# Nanobody mutations against a Pseudonocardiaceae RAMA domain-containing protein

Target sequence: MNQLDLADSDYDRVMLLARAWQVSGGEAVRRLLDHFVREVGTPAAGQEPADDGVPIYADYGGERVEARYHKATKRVDITSGVLAGRSYKSPSGAAMGVVQALNPNVHNNRNGWSFWFIAENGEALQTIRP

Starting nanobody, numbered sequentially along the chain: QVQLQESGGGLVQAGGSLRLSCAASGRTIIIFGIGWFRQAPGKEREFVAAIWWRGSGTKYVDSVKGRFTISRDNSKNTVYLEMNSLKPEDTAVYYCGAALGGARGNWSENNFDYWGQGTQVTVSS

Computed backbone of the complex, before any changes:
């Protein structure tokens, strides 16, 4: 088992991301390192399989959350803010995750097809629901 | 932490009018919209009217169009439901709900984050 000395502020930042991502501190570090390699490696290496997904967003409590919706699988991958890197099996799962993270004191059940909006045209995600 | 307080309910004869108020208080949270719902005894809570905080949109259930008007006063952080030409069928507990996002085009009660305690409206024949 290896150890790493961090400044208190850096440790707090890592643990904040770990809580937001619902993973261990070590997994949070791994995700940060993977993201860095994708950003500074090669542009082609930073891409997942060919399905780039549809850019979507939600505004919740004054915070804008950006994500990508994948038509083939109905998955939603969050791409911005402290929730970046979270992936969900459905738009409703992603909406529940956003509400749980940003406002944990309320019921988080949401209809994701009306919670998310398509970045290109501003329409509810429901308009492209299979 | 949004708190909602309804007021303005009461007993009124058919054909009469009431004005409900929904006062919102709380710090640091941006409200996307306010909706009014109602629940009669033995029935499920149903949508009545809603107003968008941004974009100036309103929506009404068909049964109240032309009789009810929803409006807001940003200076008082309050939403009003003006109810005219009241019918016995309008008798219910009226609730206001606040949505922090995701409500455009779908005003189901599940999209609302906070709720008031409700105010009784009774319309006698």
């Amino acid at each position: 088992m290896n150890q790493l000395d961090l400044a208190d502020s850096d440790y707090d930042r890592v643990m904040l991301l770990a809580r937001a991502w619902q993973v261990s501190g070590g997994e949070a570090v791994r995700r940060l390192l993977d993201h860095f390699v994708r950003e500074v490696g090669t542009p082609a290496a930073g891409q997942e399989p060919a399905d780039d997904g549809v850019p979507i967003y939600a505004d919740y409590g004054g915070e804008r959350v950006e994500a990508r919706y994948h038509k083939a699988t109905k998955r939603v991958d969050i791409t911005s803010g402290v929730l970046a890197g979270r992936s969900y099996k459905s738009p409703s799962g992603a909406a529940m995750g956003v509400v749980q993270a940003l406002n944990p004191n309320v019921h988080n059940n949401r209809n994701g097809w009306s919670f998310w909006f398509i970045a290109e045209n501003g329409e509810a995600l429901q308009t492209i629901r299979p | 932490q949004v708190q909602l307080q309804e007021s303005g309910g009461g007993l009124v004869q058919a054909g009469g009018s009431l004005r409900l108020s929904c006062a919102a208080s709380g710090r640091t949270i941006i409200i996307f919209g306010i909706g009014w719902f109602r629940q009669a005894p033995g029935k499920e809570r149903e949508f009545v009217a809603a107003i968008w905080w941004r974009g100036s949109g309103t929506k009404y259930v068909d049964s109240v169009k032309g009789r009810f008007t929803i409006s807001r006063d940003n200076s008082k952080n309050t939403v009003y439901l003006e109810m005219n030409s009241l019918k016995p069928e309008d008798t219910a507990v009226y609730y206001c709900g606040a949505a922090l996002g995701g409500a455009r085009g779908n005003w189901s009660e599940n999209n609302f984050d906070y709720w008031g305690q409700g105010t009784q409206v009774t319309v006698s024949s």

All structures and outcomes here were computed, not measured.

## CDR3 along target R110 and F117

In round 1, the mutation examined was N111T, and predicted binding held about level. The binder's N111, in CDR3, had grazed target R110, N111 and S114, while threonine brushed only R110. Such marginal contacts probably contributed little. The starting design remained the running best.

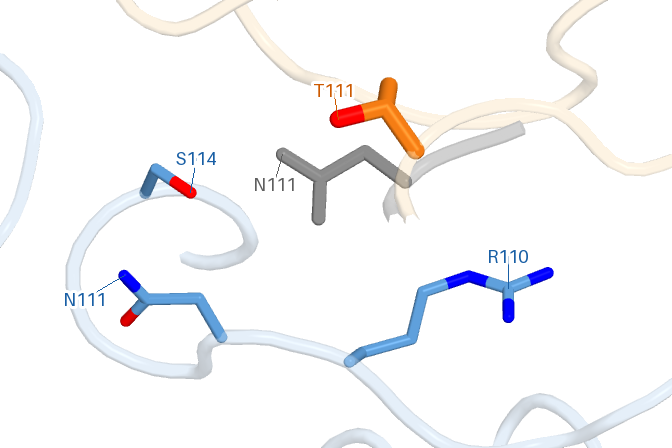
N111T near target R110, N111 and S114, with the old side chain gray, the new one orange and target residues blue. Each close-up shows one of several predicted models, with close polar atoms joined by dashes; the discussion ignores those that don't recur across predictions.

Round 2 combined W53Y, R104A and N111D, and the predicted result was a large loss. The binder's R104, in CDR3, had rested against target F117 and hydrogen-bonded to the G122 backbone; W53, in CDR2, had no lasting contact. The variant could not be placed reliably, no single mutation could be blamed, and none was kept.

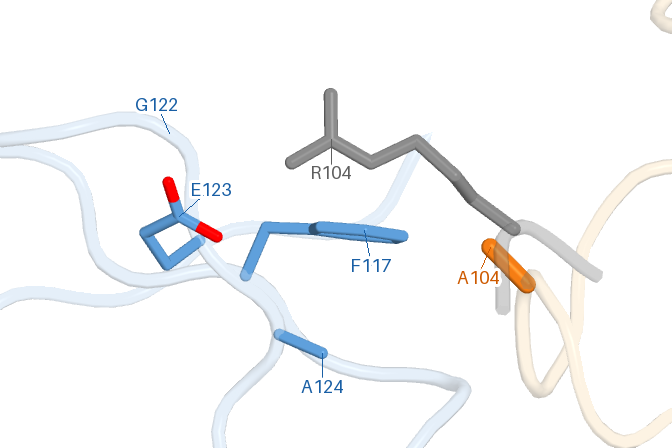
R104A overlaid on the earlier pose, with target F117, G122, E123 and A124.

With D113T applied in round 3, binding was presumably much reduced. This CDR3 aspartate had formed a salt bridge with target R110 and both hydrogen-bonded to and leaned on target Y60. Threonine lacks the charge, which plausibly explained why no dependable pose emerged. Aspartate stayed.

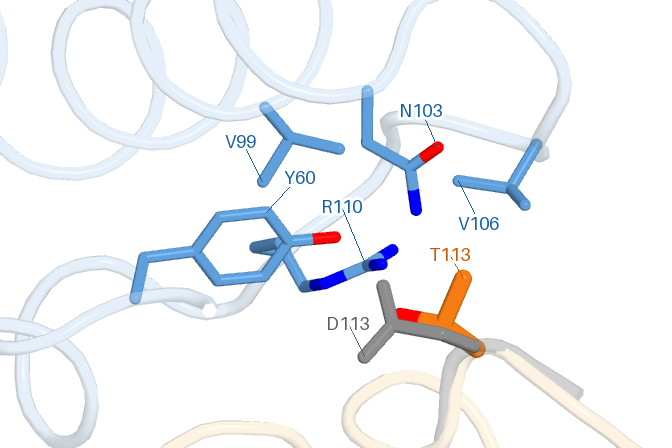
D113T overlaid on the earlier pose, with target Y60, V106 and R110.

Round 4 concerned F112D, and modelled binding worsened sharply. The binder's F112 had no consistent target contact, so the contacts did not explain the variant's uncertain placement. Its ring may have supported CDR3 from within, and it was retained.

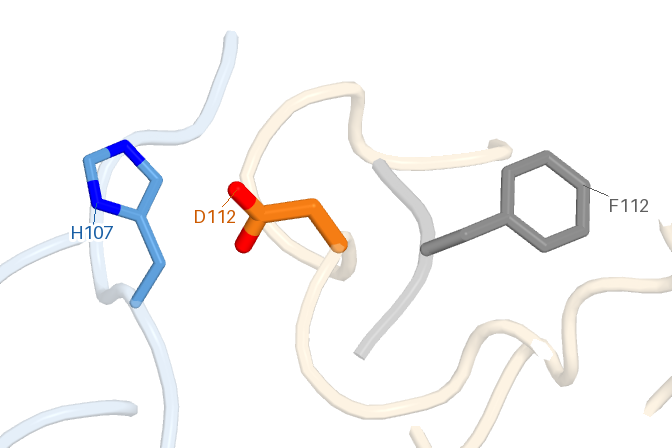
F112D overlaid on the earlier pose, near target H107.

## CDR3 positions 100 to 105

For R104G in round 5, the predicted result was a gain over the running best. The binder gave up arginine's contacts with target F117 and G122, but its backbone at 104 now hydrogen-bonded to target Q126 and to the backbone of target S114. Glycine's small size and flexibility probably let the loop settle closer. This became the running best.

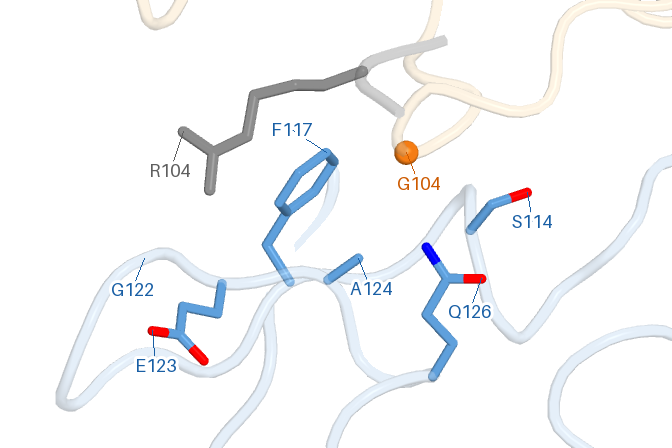
R104G with target S114, F117, G122 and Q126.

With L100T applied in round 6, binding was expected to fall steeply. The binder's L100 had lain against target Y60 and G61, sharing a backbone hydrogen bond with G61. The variant had no trustworthy pose, perhaps because a smaller, polar side chain covered the tyrosine ring poorly. Leucine was kept.

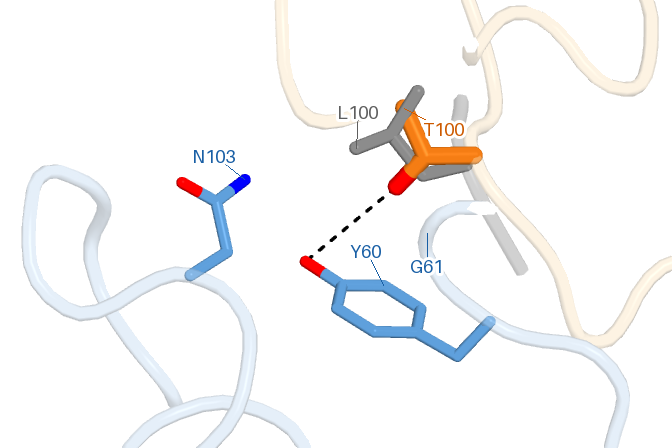
L100T with target Y60, G61 and N103.

Round 7 brought together I30N, G102R and N111D, and predicted binding improved. The binder's G102 had only skimmed the target. R102 hydrogen-bonded to target Y57 and the G122 backbone, lay against F117, and paired backbone to backbone with D59, reclaiming the patch that R104 had vacated.

In CDR1, N30 kept isoleucine's contact with target G61 but not G62. The binder's D111 remained peripheral, and its G104 lost the bond to target Q126. Arginine seemed the likeliest contributor, although this round did not isolate it. All three mutations entered the running best.

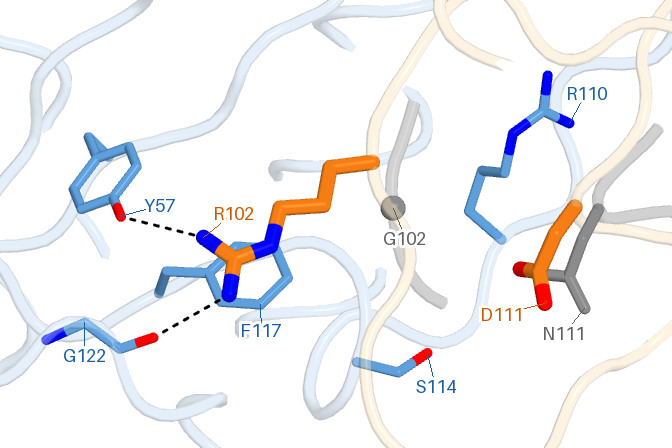
G102R and N111D with target Y57, R110, S114, F117 and G122.

Round 8 examined L100T, R102I and F112H, and the computed result was a heavy loss, with no reliable placement. The mutations removed leucine's cover of target Y60, arginine's hydrogen-bonding tip, and the phenylalanine whose backbone by then bonded to target H107. L100T had already been costly alone, so the other two could not be judged. All were dropped.

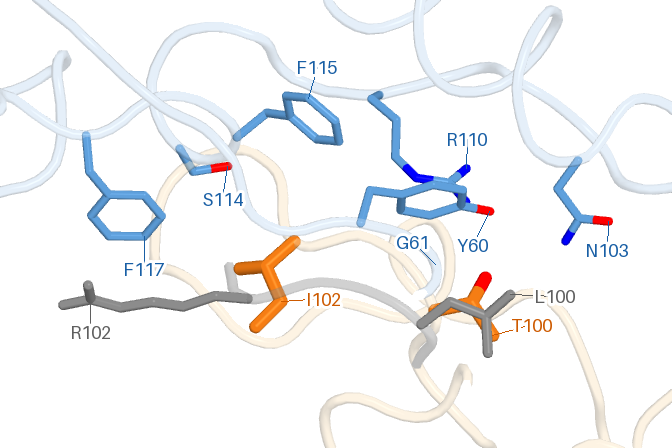
R102I and L100T overlaid on the earlier pose, with target Y60, G61, S114 and F117.

With G104N, G105D and Y114E applied in round 9, binding was presumably far weaker. The binder's 104 lost its backbone bond to target S114, and 105 its faint contact with Q126. Its Y114 had hydrogen-bonded to target N103 and rested on V106, whereas glutamate merely brushed them. Binder L100, F112 and D113 also lost contacts. Replacing two glycines may have distorted the loop, but the effects were inseparable, and the set was discarded.

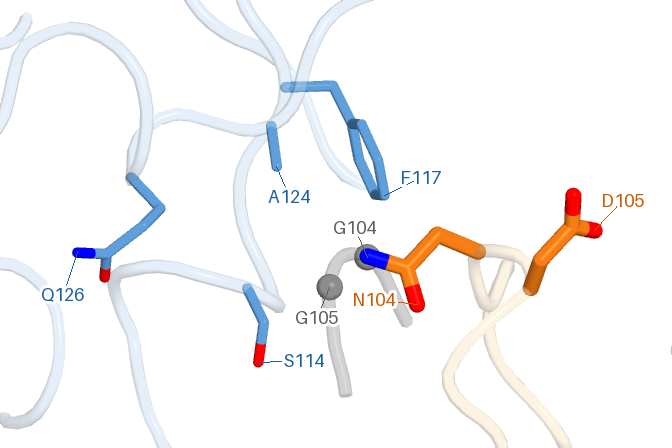
G104N and G105D with target S114, F117, A124 and Q126.

## The end of CDR3 at target N103, V106 and R110

Round 10 took Y114T alone, and predicted binding worsened. Threonine made no lasting contact, apparently being too short to replace tyrosine's reach to target N103 and V106. Binder L100 also slipped off target G61, and D113 off V106. Tyrosine stayed.

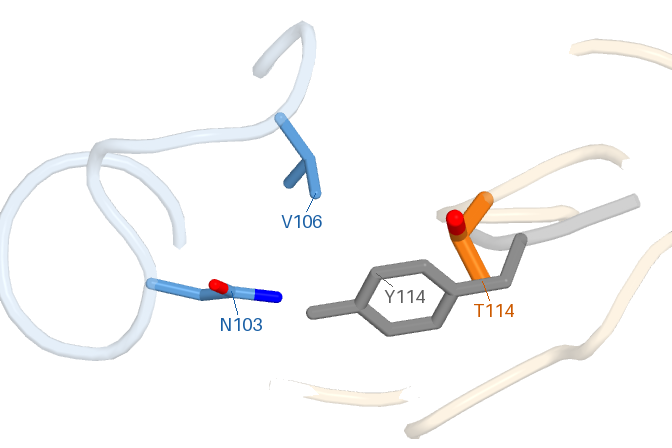
Y114T with target N103 and V106.

For D113N in round 11, the modelled result was a large loss relative to the running best. The binder's aspartate had engaged target Y60, V106 and R110; the variant could not be placed with confidence. Asparagine is nearly the same shape but neutral, which pointed to the charge opposite R110 as essential. The mutation was set aside.

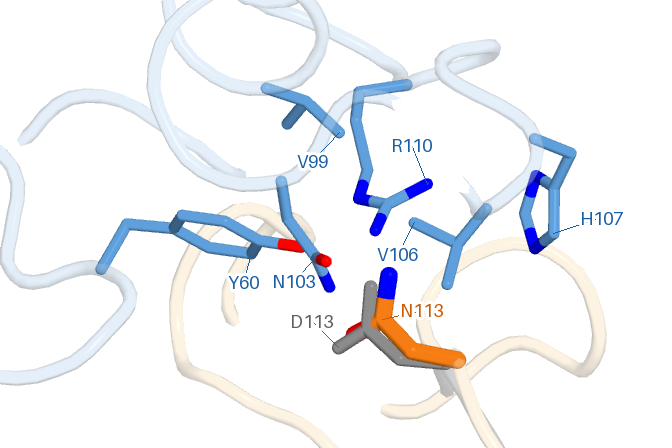
D113N overlaid on the earlier pose, with target Y60, V106 and R110.

## Around target Y57 to G61 and H107

With R102Y applied in round 12, binding was presumably reduced. Tyrosine still lay against target F117, but the binder's hydrogen bonds to Y57, D59 and G122 disappeared. Contact with the ring alone seemed no substitute for arginine's long, flexible set of donors. Arginine was retained.

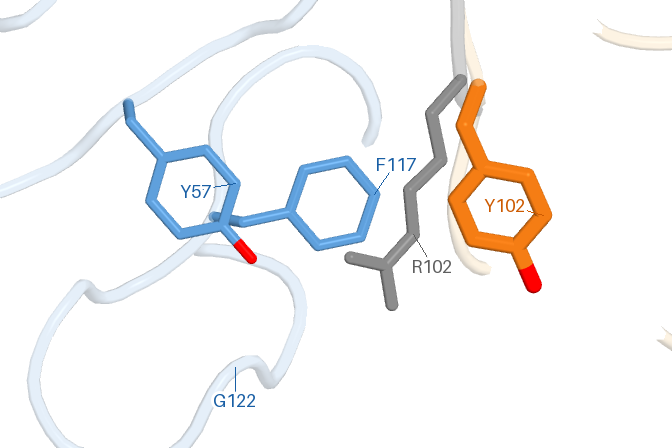
R102Y with target Y57, F117 and G122.

Round 13 turned to F32L in CDR1, and predicted binding held roughly steady. Leucine sat against target D59, which phenylalanine had only grazed. However, binder R102 lost its backbone bond to D59, and binder R54 approached the like-charged target R64. These shifts may have cancelled out, and the running best was unchanged.

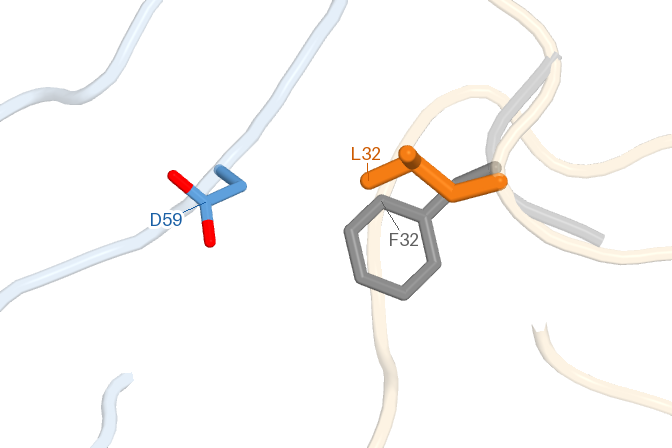
F32L with target D59.

For L100I in round 14, the computed result was a gain. Isoleucine preserved leucine's packing on target Y60 and G61 and the backbone bond to G61. Elsewhere, binder R102 neared the positive target R64, and D113 left target V106, so the contacts did not explain the gain. Branching near the backbone may have steadied the loop, but threonine branches there too, so hydrophobic bulk presumably mattered as well. This became the running best.

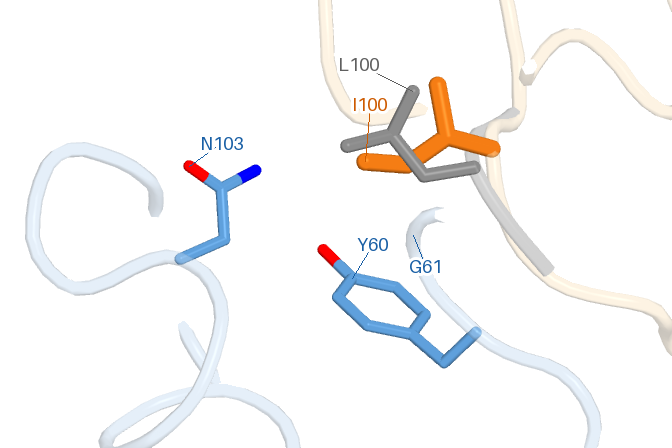
L100I with target Y60, G61 and N103.

With A103L, G104D and D113F applied in round 15, binding was expected to be much reduced. The binder's A103 had skimmed target S114 and F117, G104 had bonded to the S114 backbone, and D113 had held Y60 and R110. No dependable pose remained. Losing the charge at 113 might have sufficed, though crowding at 103 and 104 was also possible. None was carried forward.

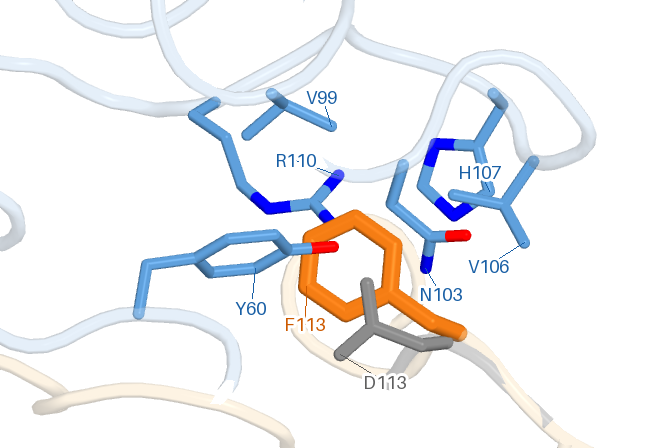
D113F overlaid on the earlier pose, with target Y60, V106 and R110.

Round 16 concerned F112L, and predicted binding worsened greatly. The binder's phenylalanine had only brushed target H107, and leucine made no consistent contact, a change too small to explain the loss. Together with F112D, this suggested a structural need for the ring that hydrophobicity alone did not meet. Phenylalanine stayed.

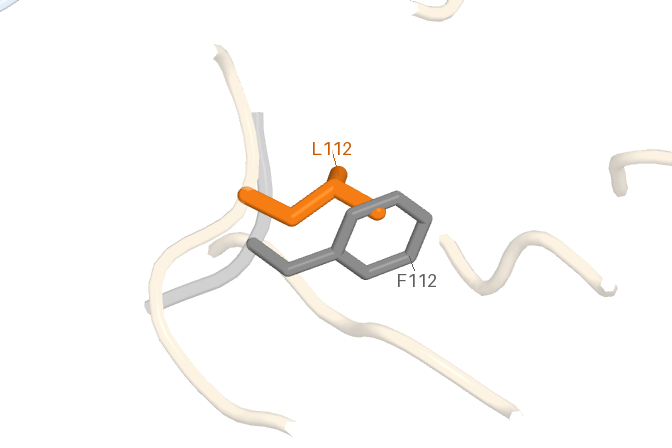
F112L, with no target residue close enough to be drawn.

Round 17 examined R102Y again, now alongside I100, and the predicted result was a large loss. Tyrosine kept the backbone bond to target D59 and the contact with F117, and avoided the like charge of R64. It again lacked the bonds to target Y57 and G122, marking those as arginine's probable advantage. The mutation was not adopted.

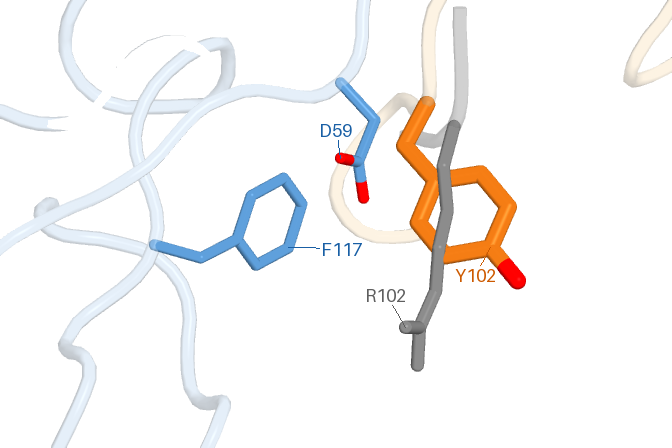
R102Y with target D59 and F117, the earlier binder overlaid on the new pose.

## The interface as a whole

The overall best design came from round 14 and carried I30N, L100I, G102R, R104G and N111D. Its predicted binding was far better than the starting design's, and its interface was modelled with confidence.

Final nanobody: QVQLQESGGGLVQAGGSLRLSCAASGRTINIFGIGWFRQAPGKEREFVAAIWWRGSGTKYVDSVKGRFTISRDNSKNTVYLEMNSLKPEDTAVYYCGAAIGRAGGNWSENDFDYWGQGTQVTVSS

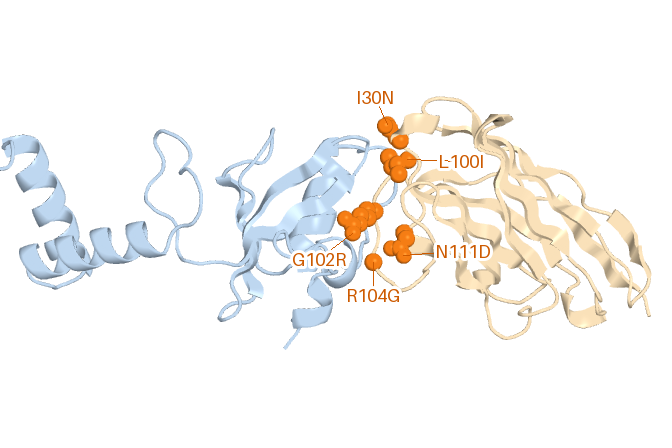
The final complex, with the target pale blue, the binder pale orange and side chains that differ from the start as orange spheres.

The predictions favored an interface carried by the binder's CDR3. They preferred a hydrophobic residue at 100 against target Y60 and G61, ideally isoleucine, and arginine at 102 to span target Y57, F117 and G122. Glycine suited 104, where the backbone met target S114. Aspartate at 113 served target R110 and Y60, tyrosine at 114 reached target N103 and V106, and phenylalanine was favored at 112 despite its scant contact.

Binder positions 32 and 111 tolerated the single mutations tried. The predictions argued against neutralizing 113, shortening 114, putting threonine at 100 or tyrosine at 102, and replacing the ring at 112.